Engineer: The target is an aminoacyl-tRNA deacylase from Catenulispora, possibly a single domain of it. Its sequence is: MSANLMMRSQVAADPVSPMTWLRVFELPCEVVSCREAANAKGFPLRHELKSLILKTDEGFAVVHLSGSEFLSLRQVKRFLKSDQARLATPHETASLGARPGAVSPFLPNLWRLPHLIDTDLLTLTWVSTNNGTLNSYIVFDPILLSRAETSSTGQFRRIE

The starting minibinder, with 94 residues, is: MKEDVIETPKPFEKYGIKLKVLNLPPLKEYVKITILNLDKKNKKLVKRLKEFAKKNGIPLDIFSAKGLLIIKVKAEHVEKILNVILEFFEEVKK

In silico complex, binder last:
């Protein structure tokens, strides 16, 4: 099942928020990084969604931040009160149904995980990420991420 | 997609908050009001906004989290919403 179809069934049917939107697009080629995706789409890197799968004391989680920011594992550990936090391995990522370079938050096995949403991301009016494949992308209101069954907002980016 | 940003209006600066008003592409008739650096009184502000919106028939989306308030509204109502917010902070400052 494509991420676009899954997403429409989970978020687009919400009658409470007519001001929240998502659109699906195709790419002419495959891309594997936020910078490559931004370049191929002509979008600012800041608007690329960086979704990272983490392994913590409580299990797997997904953290979301702007493509122009870097993750702070210290901030994640502090927020979760978890002794351990690390990036998921490629094997773990694959076992969750995600391809390398195609970690879409709306994939079913990811959508069910706890989602940690960086506050800076939510200040953007739109973000873009892959549609679960390397040759398609979505553009959407980042507030849609807060509709995950388990979601939290906080500061997860590095602060200089 | 392009965003138009209105930086914090002067009346809000003295309350130590950052406020931005952005259009919502592709929903050009809508704007997003983002308020940062809120204290613990944002629940009262949310209640005030919801009551005002209901009384005046203004469709309003509100997302609230610690230190963050996001309001989506039609552009034609932005000034009314900003006035409610300003009045709230003027009242709590007294």
């Amino acid at each position: 099942m494509s991420a676009n179809l899954m997403m429409r069934s989970q978020v687009a049917a919400d009658p409470v928020s007519p001001m929240t939107w998502l659109r699906v697009f195709e790419l002419p080629c495959e891309v594997v990084s936020c910078r490559e995706a931004a370049n191929a789409k002509g979008f600012p890197l800041r608007h690329e969604l960086k979704s990272l799968i983490l392994k913590t004391d409580e299990g797997f989680a997904v953290v979301h931040l702007s493509g122009s920011e870097f993750l702070s594992l210290r901030q994640v550990k502090r927020f979760l009160k978890s002794d351990q936090a690390r990036l998921a391995t490629p094997h773990e990522t694959a076992s969750l149904g995600a391809r390398p370079g195609a970690v879409s938050p709306f994939l079913p096995n990811l959508w069910r995980l706890p989602h940690l949403i960086d506050t800076d991301l939510l200040t953007l009016t739109w973000v873009s990420t892959n549609n679960g494949t390397l040759n398609s992308y979505i553009v959407f209101d980042p507030i849609l991420l807060s509709r995950a069954e388990t979601s939290s907002t906080g500061q997860f980016r590095r602060i200089e | 997609m392009k965003e138009d940003v209105i930086e914090t209006p002067k009346p809000f600066e003295k309350y130590g908050i950052k406020l931005k008003v952005l259009n919502l592409p592709p929903l050009k008739e809508y704007v997003k009001i983002t308020i940062l650096n809120l204290d613990k009184k944002n629940k009262k502000l949310v209640k005030r906004l919801k009551e005002f919106a209901k009384k005046n028939g203004i469709p309003l989306d509100i997302f609230s989290a610690k230190g963050l308030l996001i309001i989506k509204v039609k552009a034609e109502h932005v000034e009314k919403i900003l006035n409610v917010i300003l009045e709230f902070f003027e009242e709590v400052k007294k």

Where is the site?

Analyst: It spans the target's loops around P18 and T125, helices bearing L122 and I143, and nearby strands. Every structure and outcome here is computed rather than measured, however plausible it sounds.

Engineer: Can M1→Q + Y30→S + K32→I + D61→E in the binder be regarded as beneficial for engaging the target?

Analyst: The starting design has no reliable pose, so these residues have no known partners. The mutant is predicted to be worse. It has no reliable pose either, so contacts can't explain why. The start remains the baseline.

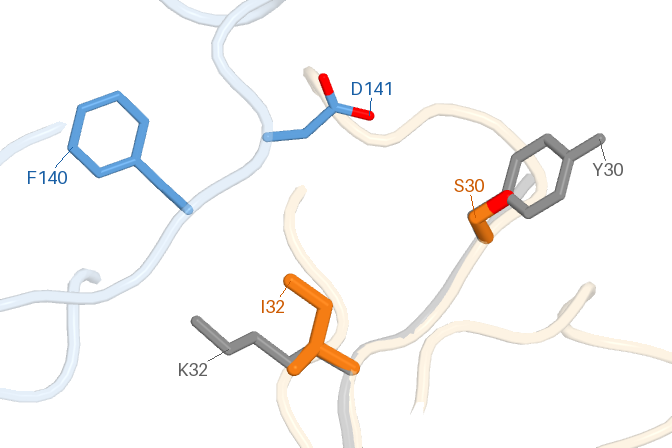
K32→I and Y30→S near target F140 and D141, with the old binder overlaid on the new pose; old side chains are gray, new ones orange and target residues blue. In every panel, a dashed line is a polar contact in that particular model; the discussion ignores those that don't recur across predictions.

Engineer: Does K72→Y improve binding?

Analyst: K72, on the binder's fifth strand, also has no defined contacts. Yes, predicted binding improves, and this becomes the baseline. A credible pose emerges, with Y72 against target P18 and M19 and hydrogen-bonded to D141. The ring probably covers the nonpolar pair while its hydroxyl reaches the acid.

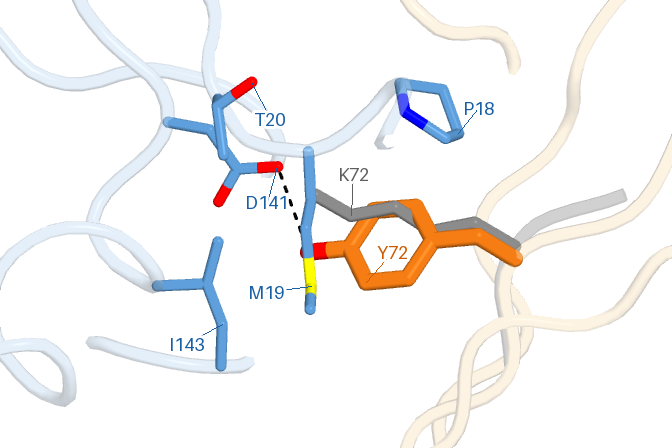
K72→Y with target P18, M19, T20, D141 and I143.

Engineer: Would dropping Y72→Q from the panel mean missing a better binder?

Analyst: It replaces that ring on target P18 and M19, and its bond to D141. No, drop it; predicted binding falls sharply and the pose becomes uncertain. Glutamine can hydrogen-bond, so the missing ring is the likelier problem.

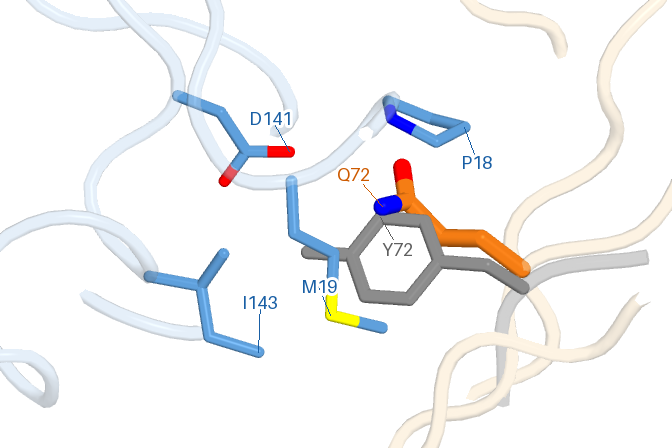
Y72→Q with target P18, M19, D141 and I143.

Engineer: With L36→N + D61→L, would the complex be more or less stable?

Analyst: L36, on the third strand, rests on target T123, and D61, on the fourth, meets target M19. Less stable, by prediction, with no dependable pose. Losing either the nonpolar contact or the carboxylate could be responsible.

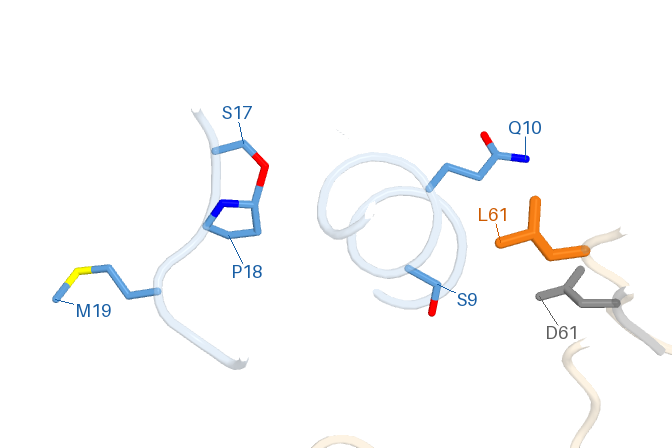
D61→L with target S9, Q10, S17, P18 and M19.

Engineer: Can F63→L be considered beneficial?

Analyst: F63, on the fourth strand, sits against target L122, I143, S146 and T153. No, it is predicted to be highly detrimental, leaving no convincing pose. Leucine is hydrophobic too, but probably too small to span that patch.

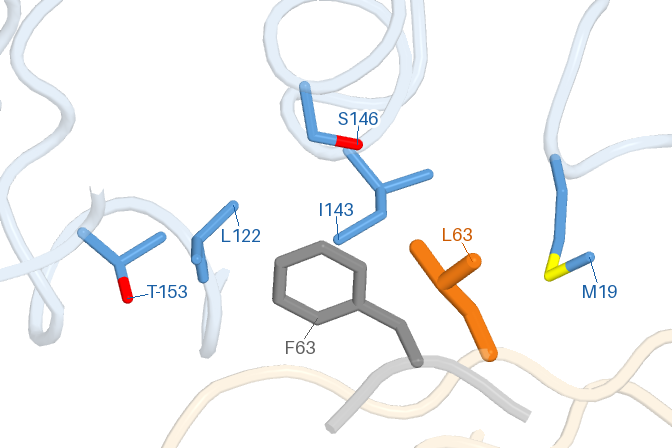
F63→L with target M19, L122, I143, S146 and T153.

Engineer: Does P26→F improve binding?

Analyst: P26, in a binder loop, touches target W21. Yes, the prediction is better, and the baseline takes it. F26 contacts target W21 and R23, and binder P25 now meets target W21 and W126, though binder E3 leaves T125. An aromatic ring plausibly suits the broad faces of tryptophan and arginine.

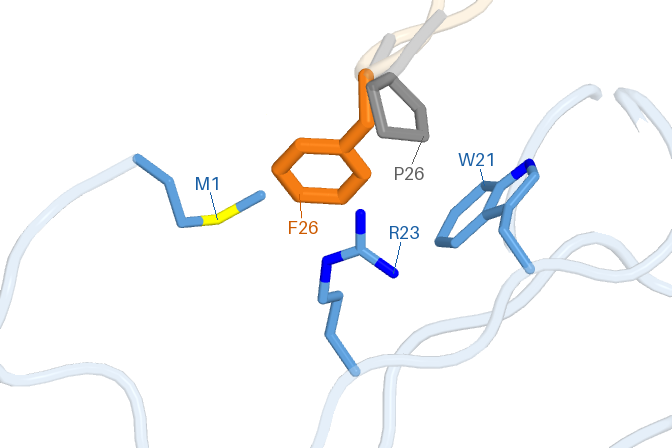
P26→F with target M1, W21 and R23.

Engineer: I'm tempted to skip K32→Y + A65→L + L68→M + I70→F. Would I miss a better binder?

Analyst: K32, on the third strand, hydrogen-bonds to the target backbone at L122 and L124, lies against T125 and forms a salt bridge with D141. Binder A65 touches target T153, while L68 and I70 touch target L122. No, skip it; predicted binding is far worse, and the pose is unresolved. Losing the lysine or crowding the interface could explain it, but the substitutions can't be separated.

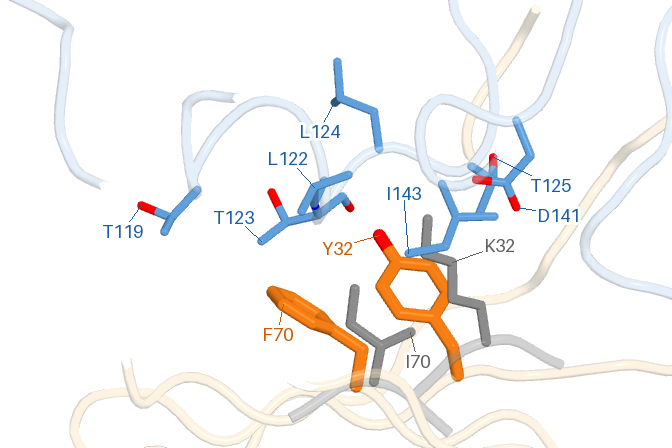
K32→Y and I70→F, overlaid on the earlier design's pose, with target T119, L122, T123, L124, T125, D141 and I143.

Engineer: Would K2→R make the complex more or less stable?

Analyst: K2, at the binder's N-terminus, only grazes target W126. Predicted stability is about equal, so the baseline stands. R2 finds no lasting partner, suggesting this position contributes little.

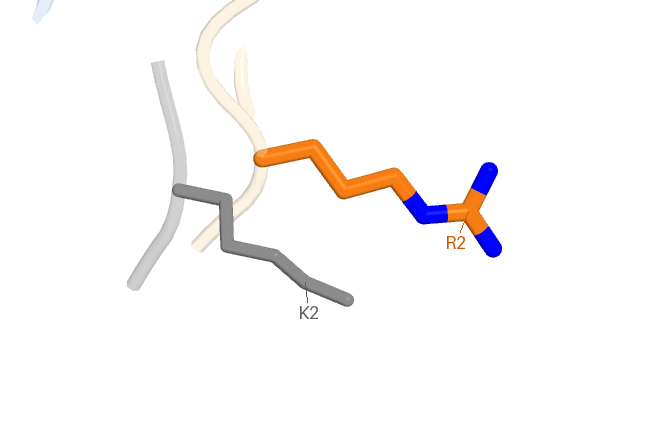
K2→R, with no target residue close enough to show.

Engineer: Can F63→W + Y72→I be regarded as beneficial?

Analyst: F63 covers target L122, I143, S146 and T153. Y72 now lies against target P18, M19, D141 and I143, and still bonds to D141. No, the pair is predicted to be detrimental. W63 keeps the old partners and adds target M19 and a hydrogen bond to S146, and binder M1 reaches target F43. But I72 retains only P18 and M19. Losing the D141 bond may outweigh the gains, though tryptophan's bulk could also hurt.

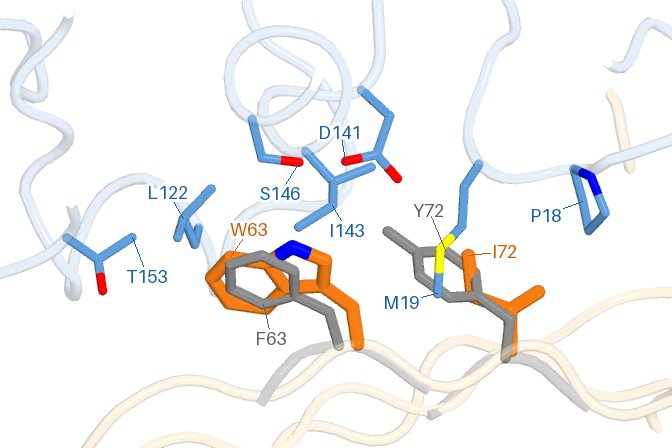
F63→W and Y72→I with target P18, M19, L122, D141, I143, S146 and T153.

Engineer: Does N23→L improve binding?

Analyst: N23, on the binder's second strand, brushes target T125. No, the prediction is roughly neutral, and it isn't adopted. L23 is just as peripheral, probably leaving little surface to bury. Binder E3 picks up target L124 and T125, without evident benefit.

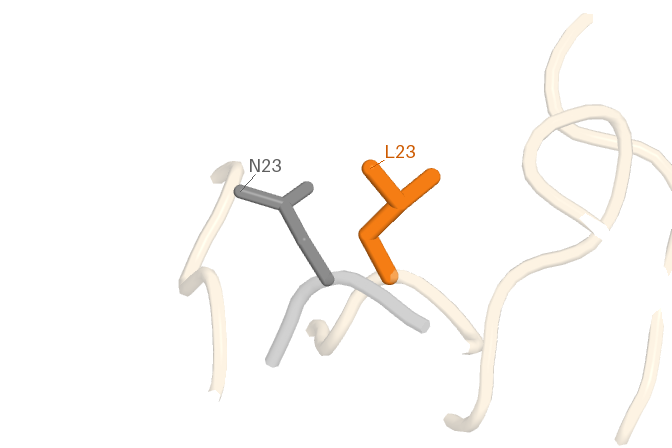
N23→L, with no target residue near enough to draw.

Engineer: If I leave out P25→N, do I lose a better binder?

Analyst: P25, in the loop, lies against target W21 and W126. No, predicted binding declines. N25 merely skims W126, and binder T34 loses target T123, although F26 gains target V139. Proline's rigid, nonpolar ring likely fits the tryptophans better than an amide does.

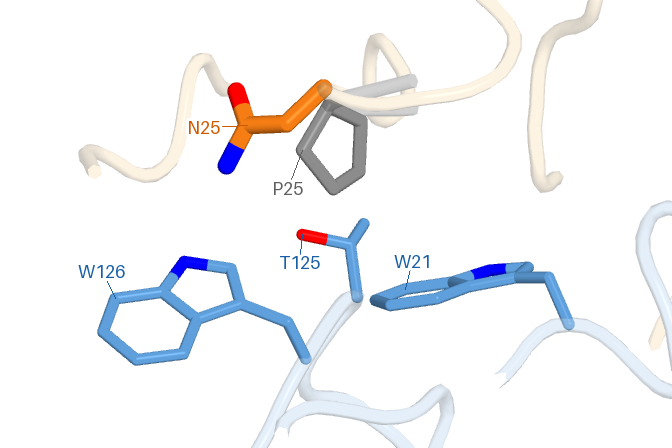
P25→N with target W21, T125 and W126.

Engineer: With L27→F + F63→Y, is the complex more or less stable?

Analyst: L27, in the same loop, touches target P18, and F63 occupies the target's L122, I143, S146 and T153 patch. More stable in the prediction, so both join the baseline. F27 spreads across target P15, V16, S17, P18 and W21. Y63 keeps its patch and hydrogen-bonds to T153, while Y72 stops packing against D141. Wider coverage, the added hydroxyl or both could account for the gain.

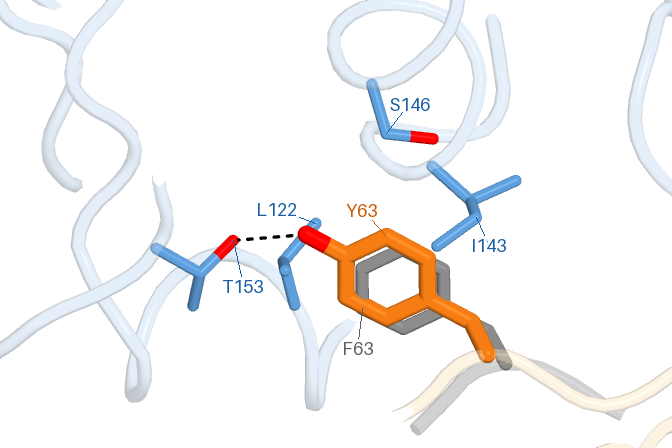
F63→Y with target L122, I143, S146 and T153.

Engineer: Can L68→Y be counted as beneficial?

Analyst: L68, on the fifth strand, contacts target T119 and L122. No, it is predicted to be severely detrimental. Y68 keeps both and hydrogen-bonds to target T153, but binder Y63 loses its bond to that threonine and A65 loses contact with it. The larger ring seems to displace its neighbors.

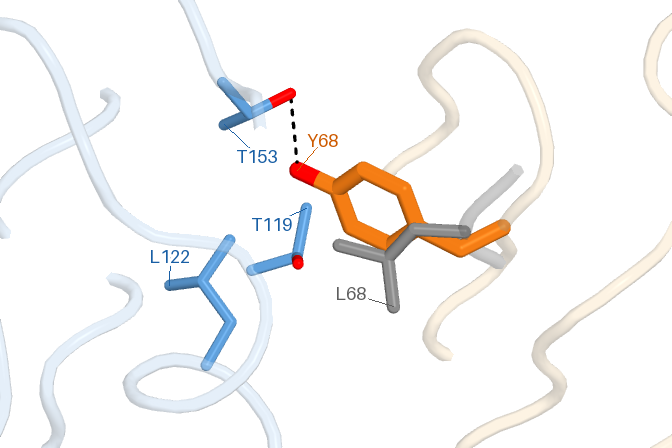
L68→Y with target T119, L122 and T153.

Engineer: Does I17→V + L22→G + Y30→W + I70→V improve binding?

Analyst: Binder I17, in a loop, has no consistent partner. On the strands, L22 touches target T125, Y30 touches target P18, and I70 touches target L122. Yes, predicted binding improves greatly, making this the baseline. W30 extends over target V16, S17 and P18. V17 stays uninvolved, and G22 and V70 keep only faint contact. Binder E3 gains a salt bridge to target R46, and K20 a hydrogen bond to target T123. Some packing goes: binder L24 on target T125, Y63 on T153, and Y72 on P18. A broader ring and smaller side chains elsewhere may let the binder settle differently, but no substitution can be credited alone.

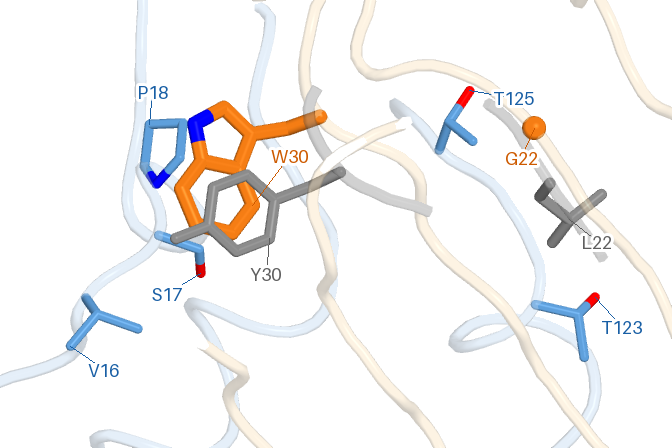
Y30→W and L22→G with target V16, S17, P18, T123 and T125.

Engineer: Would dropping K32→G mean missing a better binder?

Analyst: K32 still bonds to the target's L122 and L124 backbone, touches T125 and pairs with D141. No, drop it; predicted binding deteriorates sharply, with no trustworthy pose. Glycine removes the amine that bridges backbone carbonyls and the acid, probably an anchor, and may also loosen the strand.

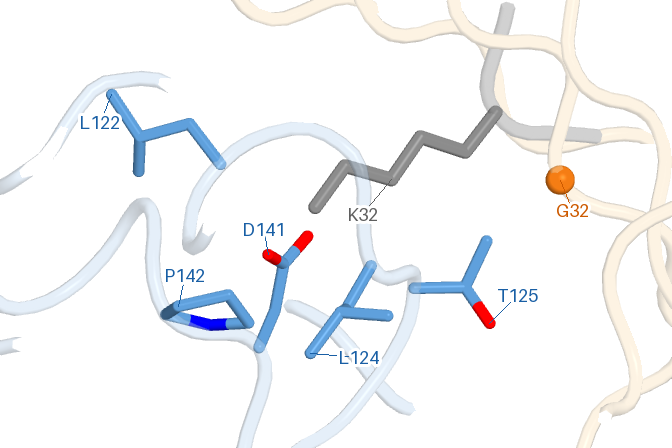
K32→G with target L122, L124, T125, D141 and P142.

Engineer: Which design comes out best?

Analyst: The one carrying I17→V + L22→G + P26→F + L27→F + Y30→W + F63→Y + I70→V + K72→Y. It has a confidently modelled interface and is predicted to bind far better than the start. Its sequence is: MKEDVIETPKPFEKYGVKLKVGNLPFFKEWVKITILNLDKKNKKLVKRLKEFAKKNGIPLDIYSAKGLLVIYVKAEHVEKILNVILEFFEEVKK

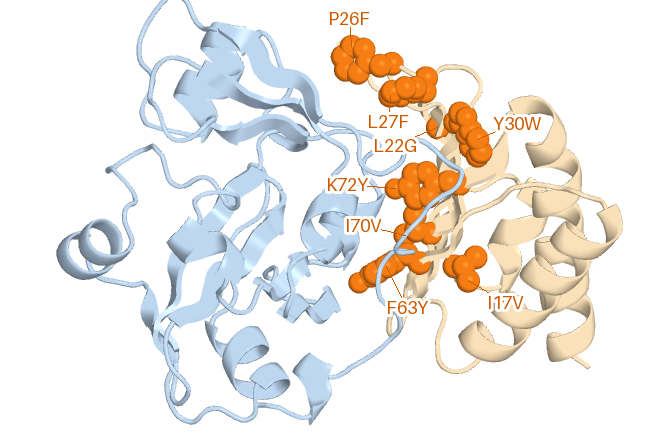
The final complex, with the target pale blue, the binder pale orange and side chains that differ from the start as orange spheres.

Engineer: So what does this target want from a binder?

Analyst: The predictions favor lysine at binder position 32 and tyrosine at 72, both engaging target D141. They favor phenylalanine or tyrosine at 63, against target L122 and I143, with leucine at 68 leaving target T153 accessible. The target's V16 to W21 stretch suits rings: binder P25, F26, F27 and W30, although the last two are only seen alongside other substitutions.

In the final model, binder D61 hydrogen-bonds to target S17 and the nearby backbone, L36 rests on target T123, and E3 and K20 add polar links to target R46 and T123. None is tested alone. Binder positions 2 and 23 seem indifferent to the swaps tried.

The predictions argue against removing K32, giving up the rings at 25, 63 or 72, or putting tyrosine at 68, where a new hydrogen bond comes at its neighbors' expense.